# Refining a nanobody against acyl carrier protein

The target is acyl carrier protein from Flavobacteriaceae.

Target sequence: MDTLKILDTIKDGLLDSIPNIAKEQIQLEAHLKNDLGIDSLSSMFFLTYLEDHIHGFEVNADTIEARHFNTLQTIYDYVLSELKVNTSVSVH

Starting nanobody, numbered sequentially along the chain: DVQLVESGGGLVQPGGSLRLSCAASGRTSSSGNMGWFRQAPGKEREFVVAILANFIVADAVSLEGRFTISRDNAKNTVYLQINSLRPEDTAVYYCASNLRIYPKGGRIKYKVHYWGQGTLVTVSS

Modelled complex:
Amino acid sequence: MDTLKILDTIKDGLLDSIPNIAKEQIQLEAHLKNDLGIDSLSSMFFLTYLEDHIHGFEVNADTIEARHFNTLQTIYDYVLSELKVNTSVSVH
Amino acid sequence: DVQLVESGGGLVQPGGSLRLSCAASGRTSSSGNMGWFRQAPGKEREFVVAILANFIVADAVSLEGRFTISRDNAKNTVYLQINSLRPEDTAVYYCASNLRIYPKGGRIKYKVHYWGQGTLVTVSS
Repeated sequence: MDTLKILDTIKDGLLDSIPNIAKEQIQLEAHLKNDLGIDSLSSMFFLTYLEDHIHGFEVNADTIEARHFNTLQTIYDYVLSELKVNTSVSVH
Repeated sequence: DVQLVESGGGLVQPGGSLRLSCAASGRTSSSGNMGWFRQAPGKEREFVVAILANFIVADAVSLEGRFTISRDNAKNTVYLQINSLRPEDTAVYYCASNLRIYPKGGRIKYKVHYWGQGTLVTVSS
């Protein structure tokens, strides 16, 4: 699992889904709503992008929470956590 | 496979309200988003609203918030509340599961893995 490639893919997903943002705005502490302007429709576009571009990743309705959409860091951590569960084996 | 069964369609007066239900059975994805589409006579099927889990809701802006989706995960059922019904809301309403939606130049492109058979809503006056 290449975590830096996954992070870059997540950034590309935000760029694809949210109009009028630039890649330099997309830092780990950036708030998806307040800093980048994500809304409900762009959230659905974003999740579709991640499922299409991150092999083995699917959003899990039983684990995903609103807090995961707070920042780039929180959604990044969620994606990594779900990928580790999907492999069902060791982490690190 | 997933089976989707819509219910609740019918004939209503303008200004009225209607609640549609869609029960999912079979292998339902815990990750699957669910949503509603509609197809008016002579028009293409169009996106209405979708929900992921119980908190991410995306709707078509043109519908002015008159369409509210909710989900009961324990029953694998989604509901569509349609308020302030207008004659242009006359359509077959389709439940969808495992849908993906994409931006495309101001339009929404979509892929849907499972469709229901549809339920007819007729708004007449």

Every structure and outcome here is a computational prediction, and none has been tested by experiment.

## Round 1: R100W

Once R100W is adopted, the binder is predicted to hold the target far more loosely than the reference, our best design so far and for now the starting nanobody.

Binder R100, in CDR3, rests against T48 on a target helix and forms salt bridges with the acidic E51 and D52. Tryptophan removes the positive charge and puts a rigid, bulky ring in its place. The variant has no reliable pose, so we can only infer that the lost charge, the added bulk or both are responsible. We keep R100.

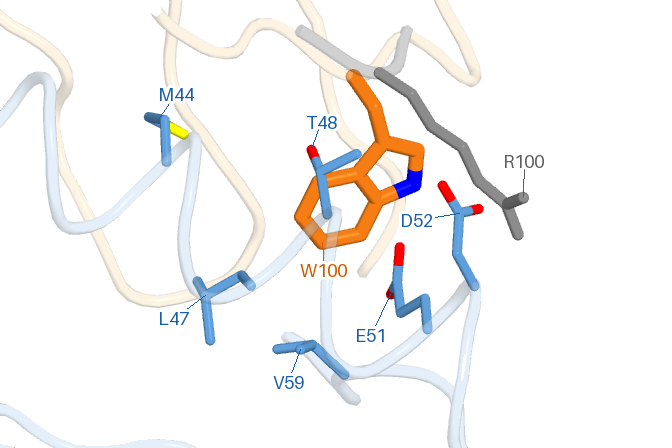
R100W near target T48, E51 and D52, with the variant laid onto the earlier pose and the old side chain in gray, the new one in orange and target residues in blue. Only one of the repeated predictions is pictured each time, with dashes for its possible hydrogen bonds; the text goes by what most predictions agree on, which may be fewer bonds.

## Round 2: F55G and R100K

Swap in F55G and R100K, and the binder is expected to end up much weaker.

In the reference, F55 of CDR2 lies against target I64, E65, A66 and F69, where a loop meets a helix. Glycine removes that side chain entirely, while lysine at 100 keeps a positive charge but changes its shape. The predicted placement is too uncertain to show new contacts, and this round cannot divide the blame between the replacements. Neither is carried forward.

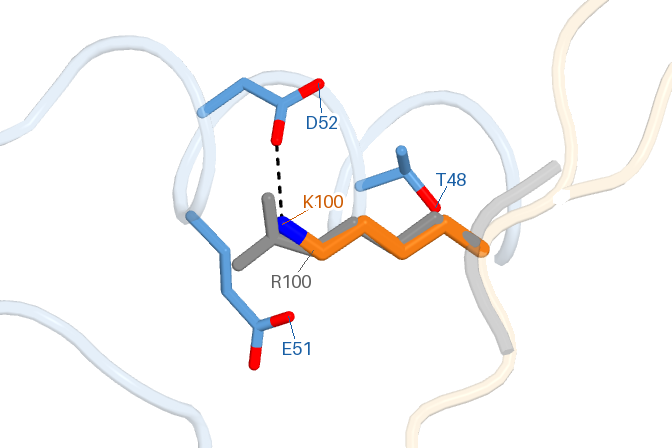
R100K beside target T48, E51 and D52.

## Round 3: R100Y

Next we look at R100Y, and the prediction is reduced binding.

Tyrosine still touches target T48, but the salt bridges to E51 and D52 are gone. As with tryptophan, a neutral aromatic residue is a poor substitute for arginine, which suggests that charge pairing matters on this acidic stretch of helix. The reference stands.

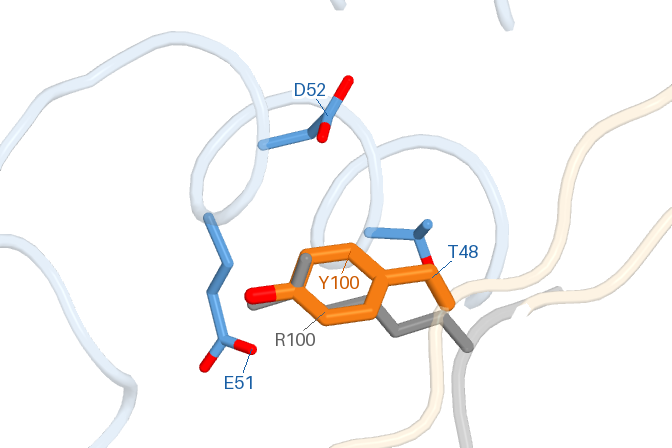
R100Y with target T48, E51 and D52.

## Round 4: F55G

The F55G variant seems, by prediction, to bind far less strongly than the reference.

Without the ring that covered target I64, E65, A66 and F69, the binder has no dependable pose. Glycine offers almost no hydrophobic surface and may also loosen the CDR2 backbone. This replacement alone is enough to explain round 2, which therefore tells us little about lysine at 100. We retain F55.

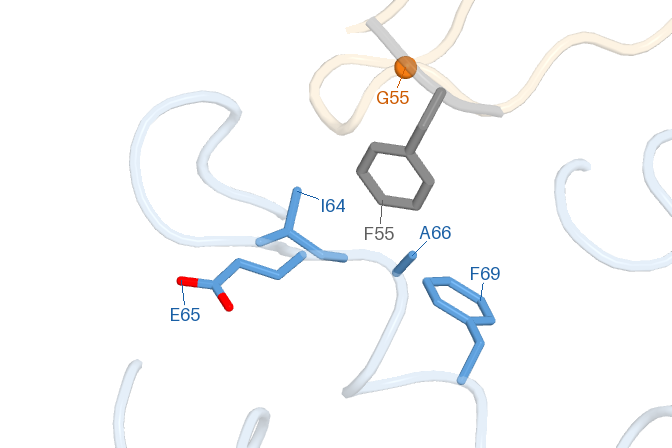
F55G near target I64, E65, A66 and F69, with the variant laid onto the earlier pose.

## Round 5: P103N

The modelled complex with the binder bearing P103N is likely about as tight as with the reference.

Proline at this CDR3 position leans on target F45, and asparagine does the same. Apparently the contact needs neither a nonpolar side chain nor proline's constrained backbone. With no gain, the reference is unchanged.

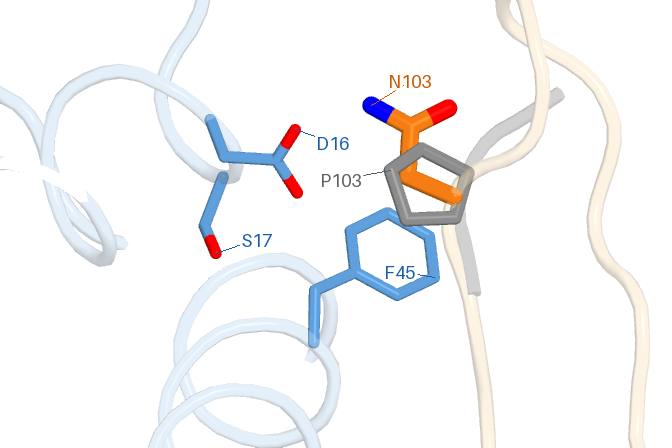
P103N with target D16, S17 and F45.

## Round 6: I56L and R100Y

With I56L and R100Y adopted together, the binder is predicted to bind much as before.

In CDR2, I56 touches target S43, M44 and F69. Leucine keeps S43 and M44 but trades F69 for S40, and binder L52 loses its contact with M44. Y100 again meets T48 without salt bridges, though it now hydrogen bonds to E51.

Since R100Y alone is unfavorable, leucine appears to offset its cost, perhaps through a small shift that permits the new hydrogen bond. That does not establish what I56L would do alone. We keep neither replacement.

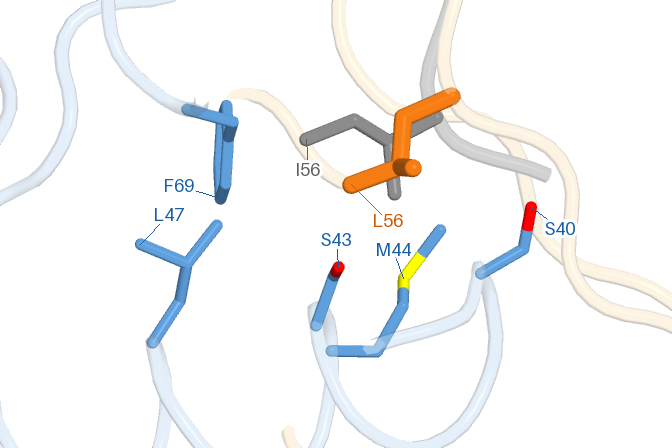
I56L among target S40, S43, M44, L47 and F69.

## Round 7: A58K

Put in A58K and the computed result is a weaker binder.

The small A58 of CDR2 sits against target S40, L41 and M44, whereas lysine finds no lasting partner. Other contacts go too: binder S30 loses its backbone hydrogen bond with target A61, and binder I56 leaves M44. A long, charged side chain probably cannot fit this close, largely nonpolar spot, and so disturbs the wider interface. A58 stays.

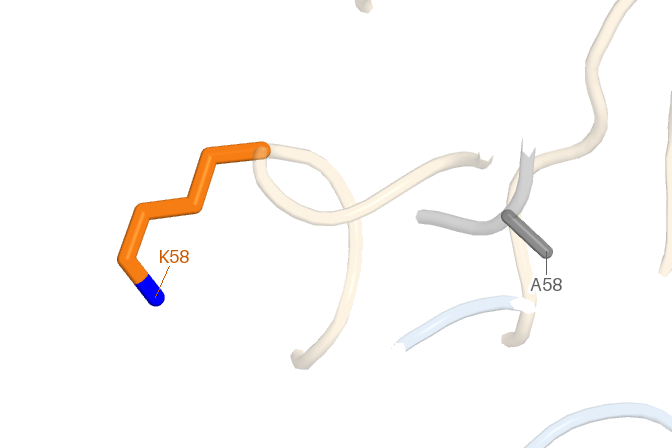
A58K, with the old binder laid onto the new pose and no target residue close enough to be drawn.

## Round 8: R100K

Now we examine R100K by itself, and the prediction is enhanced binding.

Lysine preserves the contact with target T48 and the salt bridge to D52, although the bridge to E51 is absent in this model. The contacts alone do not explain the gain; possibly the slimmer side chain fits more easily while still supplying positive charge. Notice that a helpful replacement was hidden in round 2 by its companion. The R100K variant becomes the reference.

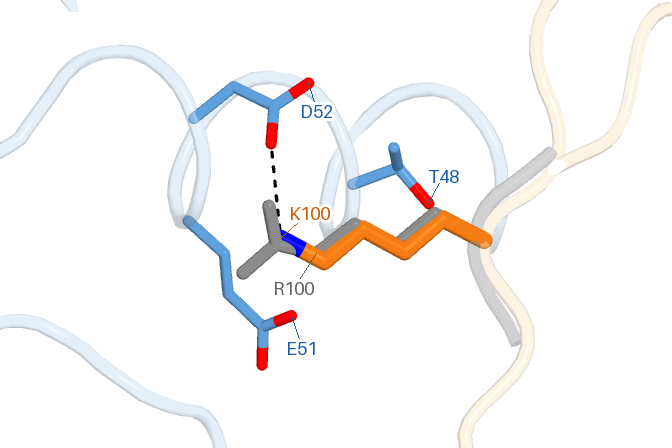
R100K facing target T48, E51 and D52.

## Round 9: F55S

It appears that the F55S variant binds less strongly than the reference in the prediction.

Where phenylalanine spans target I64, E65, A66 and F69, serine only grazes A66. Binder A53 picks up a contact with I64, evidently too little to compensate. Serine and glycine together suggest that this patch wants a large hydrophobic side chain, so we keep F55.

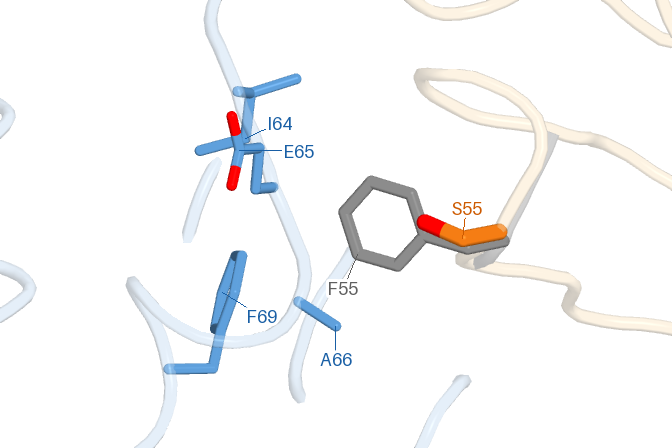
F55S with target I64, E65, A66 and F69.

## Round 10: I56V

The complex formed with the binder bearing I56V is predicted to be looser than with the reference.

In the current reference, I56 touches target S40, S43, M44 and F69. Valine, shorter by one carbon, keeps M44 and F69 and meets L47, but gives up the serines. The backbone hydrogen bond between binder S30 and target A61 also disappears. The smaller side chain may let the binder settle in a less favorable position. I56 remains.

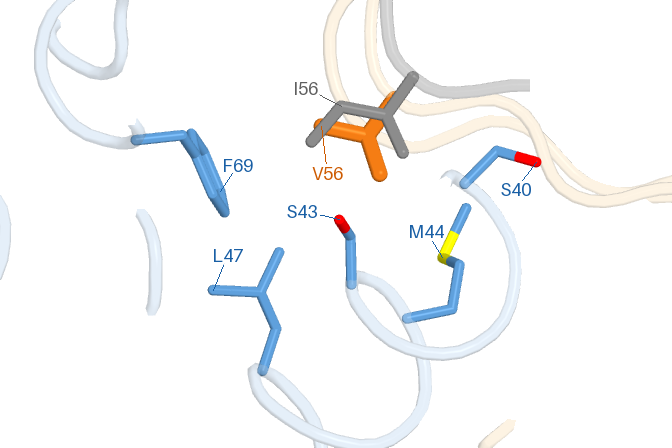
I56V among target S40, S43, M44, L47 and F69.

## Round 11: I108F

Once I108F is in place, the binder is expected to bind about as it did before.

This CDR3 residue changes partners: isoleucine touches target L41, and phenylalanine touches F45. One hydrophobic contact replaces another on the same helix, plausibly an even exchange. We stay with I108.

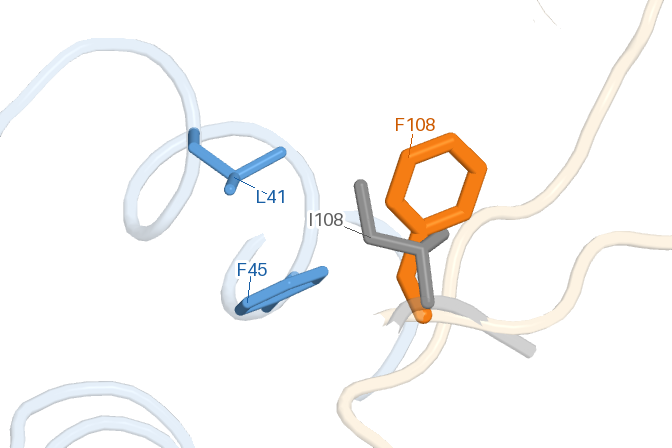
I108F beside target L41 and F45.

## Round 12: S31G

Swap in S31G and the binder ends up with predicted binding much like that of the reference.

S31, in CDR1, lies against V59 in a target loop, and their backbones share a hydrogen bond. Glycine only brushes V59, N60 and A61. Losing the bond has no evident cost, so it probably contributes little, a reminder that a visible contact need not be an important one. The reference keeps S31.

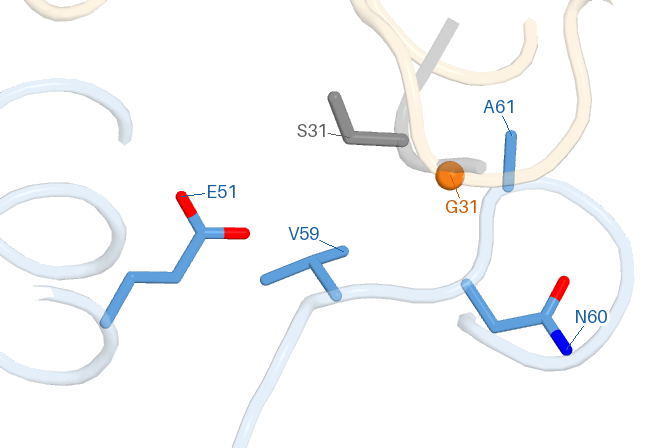
S31G near target V59, N60 and A61.

## Round 13: I101V and P103N

Here we look at I101V with P103N, and the prediction is stronger binding.

Both CDR3 positions keep their partners. Valine, like isoleucine, nestles against target M44 and F45 and makes a backbone hydrogen bond to T48, while N103 stays on F45. The changes appear in CDR2: binder A53 gains contact with target I64, binder N54 hydrogen bonds to the backbone of target A61, and binder A58 loses target L41.

A subtle reseating of the binder may explain the gain. P103N was neutral in an earlier background and I101V is untested alone, so the credit belongs to the pair. Both enter the reference.

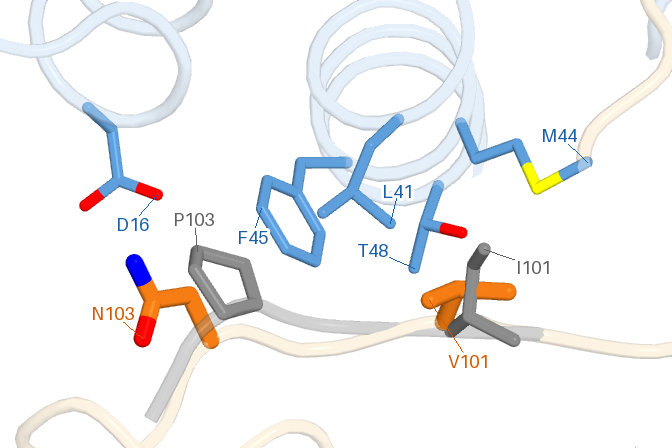
I101V and P103N with target L41, M44, F45 and T48.

## Round 14: S30F and V101N

The variant with S30F and V101N seems, in the model, to bind far less strongly than the reference.

S30 of CDR1 shares a backbone hydrogen bond with target A61. Phenylalanine loses it and only skims E58, V59 and N60. N101 keeps valine's contacts, but places a polar amide against the hydrophobic M44 and F45. Elsewhere, binder A50 gains contact with M44 and binder N54 loses its bond to A61.

Either a displaced CDR1 or a poorly matched amide could be costly, and we cannot separate them. Both replacements are dropped.

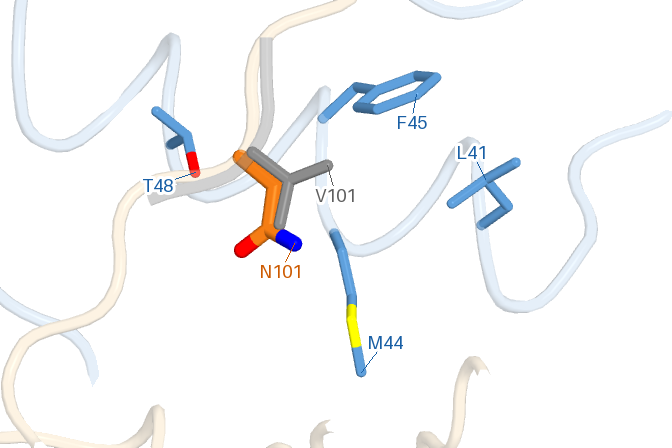
V101N against target L41, M44, F45 and T48.

## Round 15: I56V

With I56V tried on the updated reference, the modelled complex is likely looser.

Isoleucine here touches target S40, S43 and F69, while valine scarcely reaches S40. Binder L52 loses target M44, binder N54 loses its hydrogen bond to A61, and binder V57 loses its backbone hydrogen bond to S40. The details differ from round 10, but in both backgrounds shortening this side chain disrupts contacts beyond its own. I56 probably helps seat the binder, and we keep it.

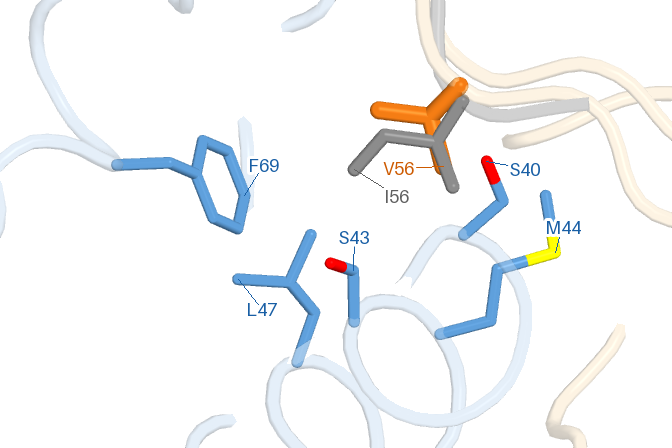
I56V in the updated background, with target S40, S43, M44, L47 and F69.

## Round 16: N33I

Once N33I is adopted, the binder is predicted to grip the target more tightly.

N33, in CDR1, makes only glancing contact with target E51. Isoleucine instead rests on M44, and binder A50 gains contact with that methionine too. Binder L52 reaches target F69, and framework N73 hydrogen bonds to the backbone of target A61, while the contacts of binder A53 with I64 and binder N54 with A61 are lost.

The likely benefit is that an underused polar residue becomes part of a hydrophobic cluster around M44. This variant is the new reference.

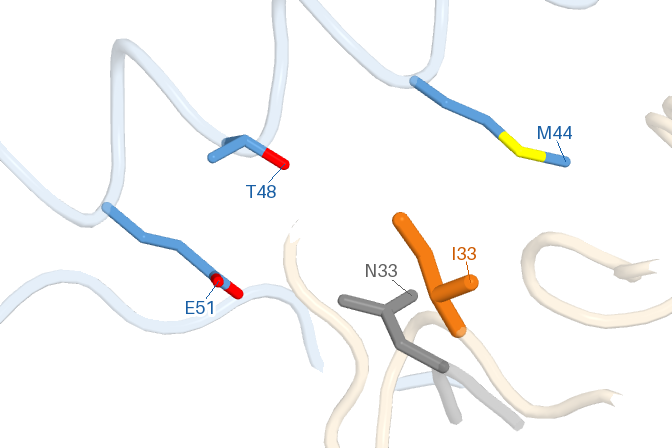
N33I with target M44, T48 and E51.

## Round 17: V57T

Introduce V57T and the binder is expected to bind about as well as the reference.

This CDR2 position hydrogen bonds to target S40 through its backbone, which the similarly shaped threonine does equally well. Binder L52 gains a contact with target S43, without evident benefit. A backbone interaction would explain why side-chain polarity matters little here. V57 is retained.

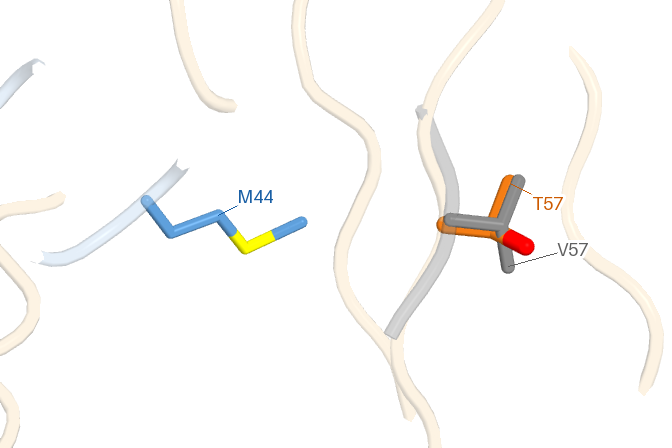
V57T near target M44.

## Round 18: S30I

We turn to S30I, and the prediction is essentially no change in binding.

In this reference, S30 touches target A61, shares a backbone hydrogen bond with it, and also hydrogen bonds to D62. Isoleucine keeps the A61 interactions and replaces the bond to D62 with simple packing. Unlike phenylalanine in round 14, it preserves the backbone bond, which may matter more than the side chain's identity. We keep S30.

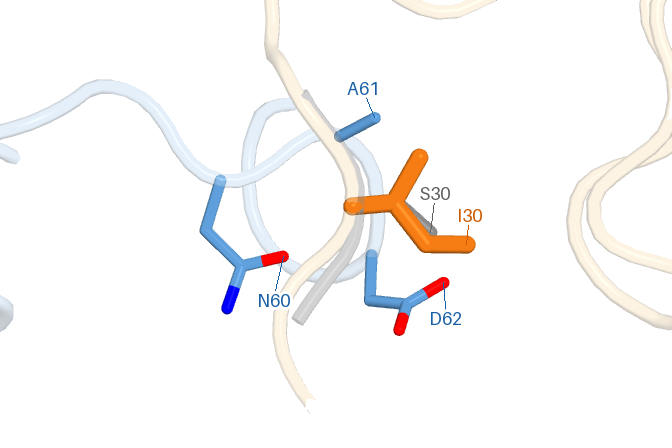
S30I beside target N60, A61 and D62.

## The resulting design

The best design is the reference from round 16, carrying N33I, R100K, I101V and P103N. It is predicted to bind far better than the starting nanobody, and its interface is modelled with confidence.

Final sequence: DVQLVESGGGLVQPGGSLRLSCAASGRTSSSGIMGWFRQAPGKEREFVVAILANFIVADAVSLEGRFTISRDNAKNTVYLQINSLRPEDTAVYYCASNLKVYNKGGRIKYKVHYWGQGTLVTVSS

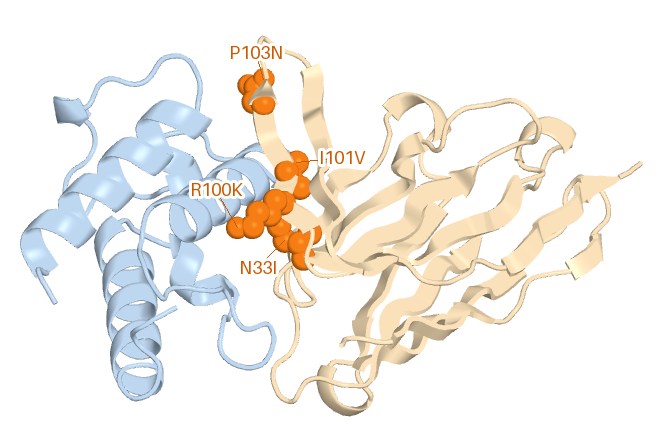
The whole final complex, with the target in pale blue, the binder in pale orange and the side chains that differ from the start as orange spheres.

## What this target wants from a binder

The predictions favor close hydrophobic cover of target M44 and F45. In the final design, binder I33, A50, L52, A58 and V101 gather around M44, and V101, N103 and I108 meet F45. Position 58 seems to need a small residue, whereas 103 accepts proline or asparagine and 108 accepts isoleucine or phenylalanine.

On the target patch formed by I64, E65, A66 and F69, they favor a large hydrophobic side chain such as binder F55. Next to it, position 56 is better served by isoleucine than by valine.

At target E51 and D52, they favor a positive charge at binder position 100, with lysine ahead of arginine. In the final model, K100 pairs with both acids and Y102 hydrogen bonds to D52. Backbone hydrogen bonds from binder positions 30, 57 and 101 to target A61, S40 and T48 complete the fit, and these can survive a change of side chain.

The predictions argue against shrinking F55 or I56, putting lysine at 58, using an aromatic residue at 100 without a compensating change, and combining phenylalanine at 30 with asparagine at 101.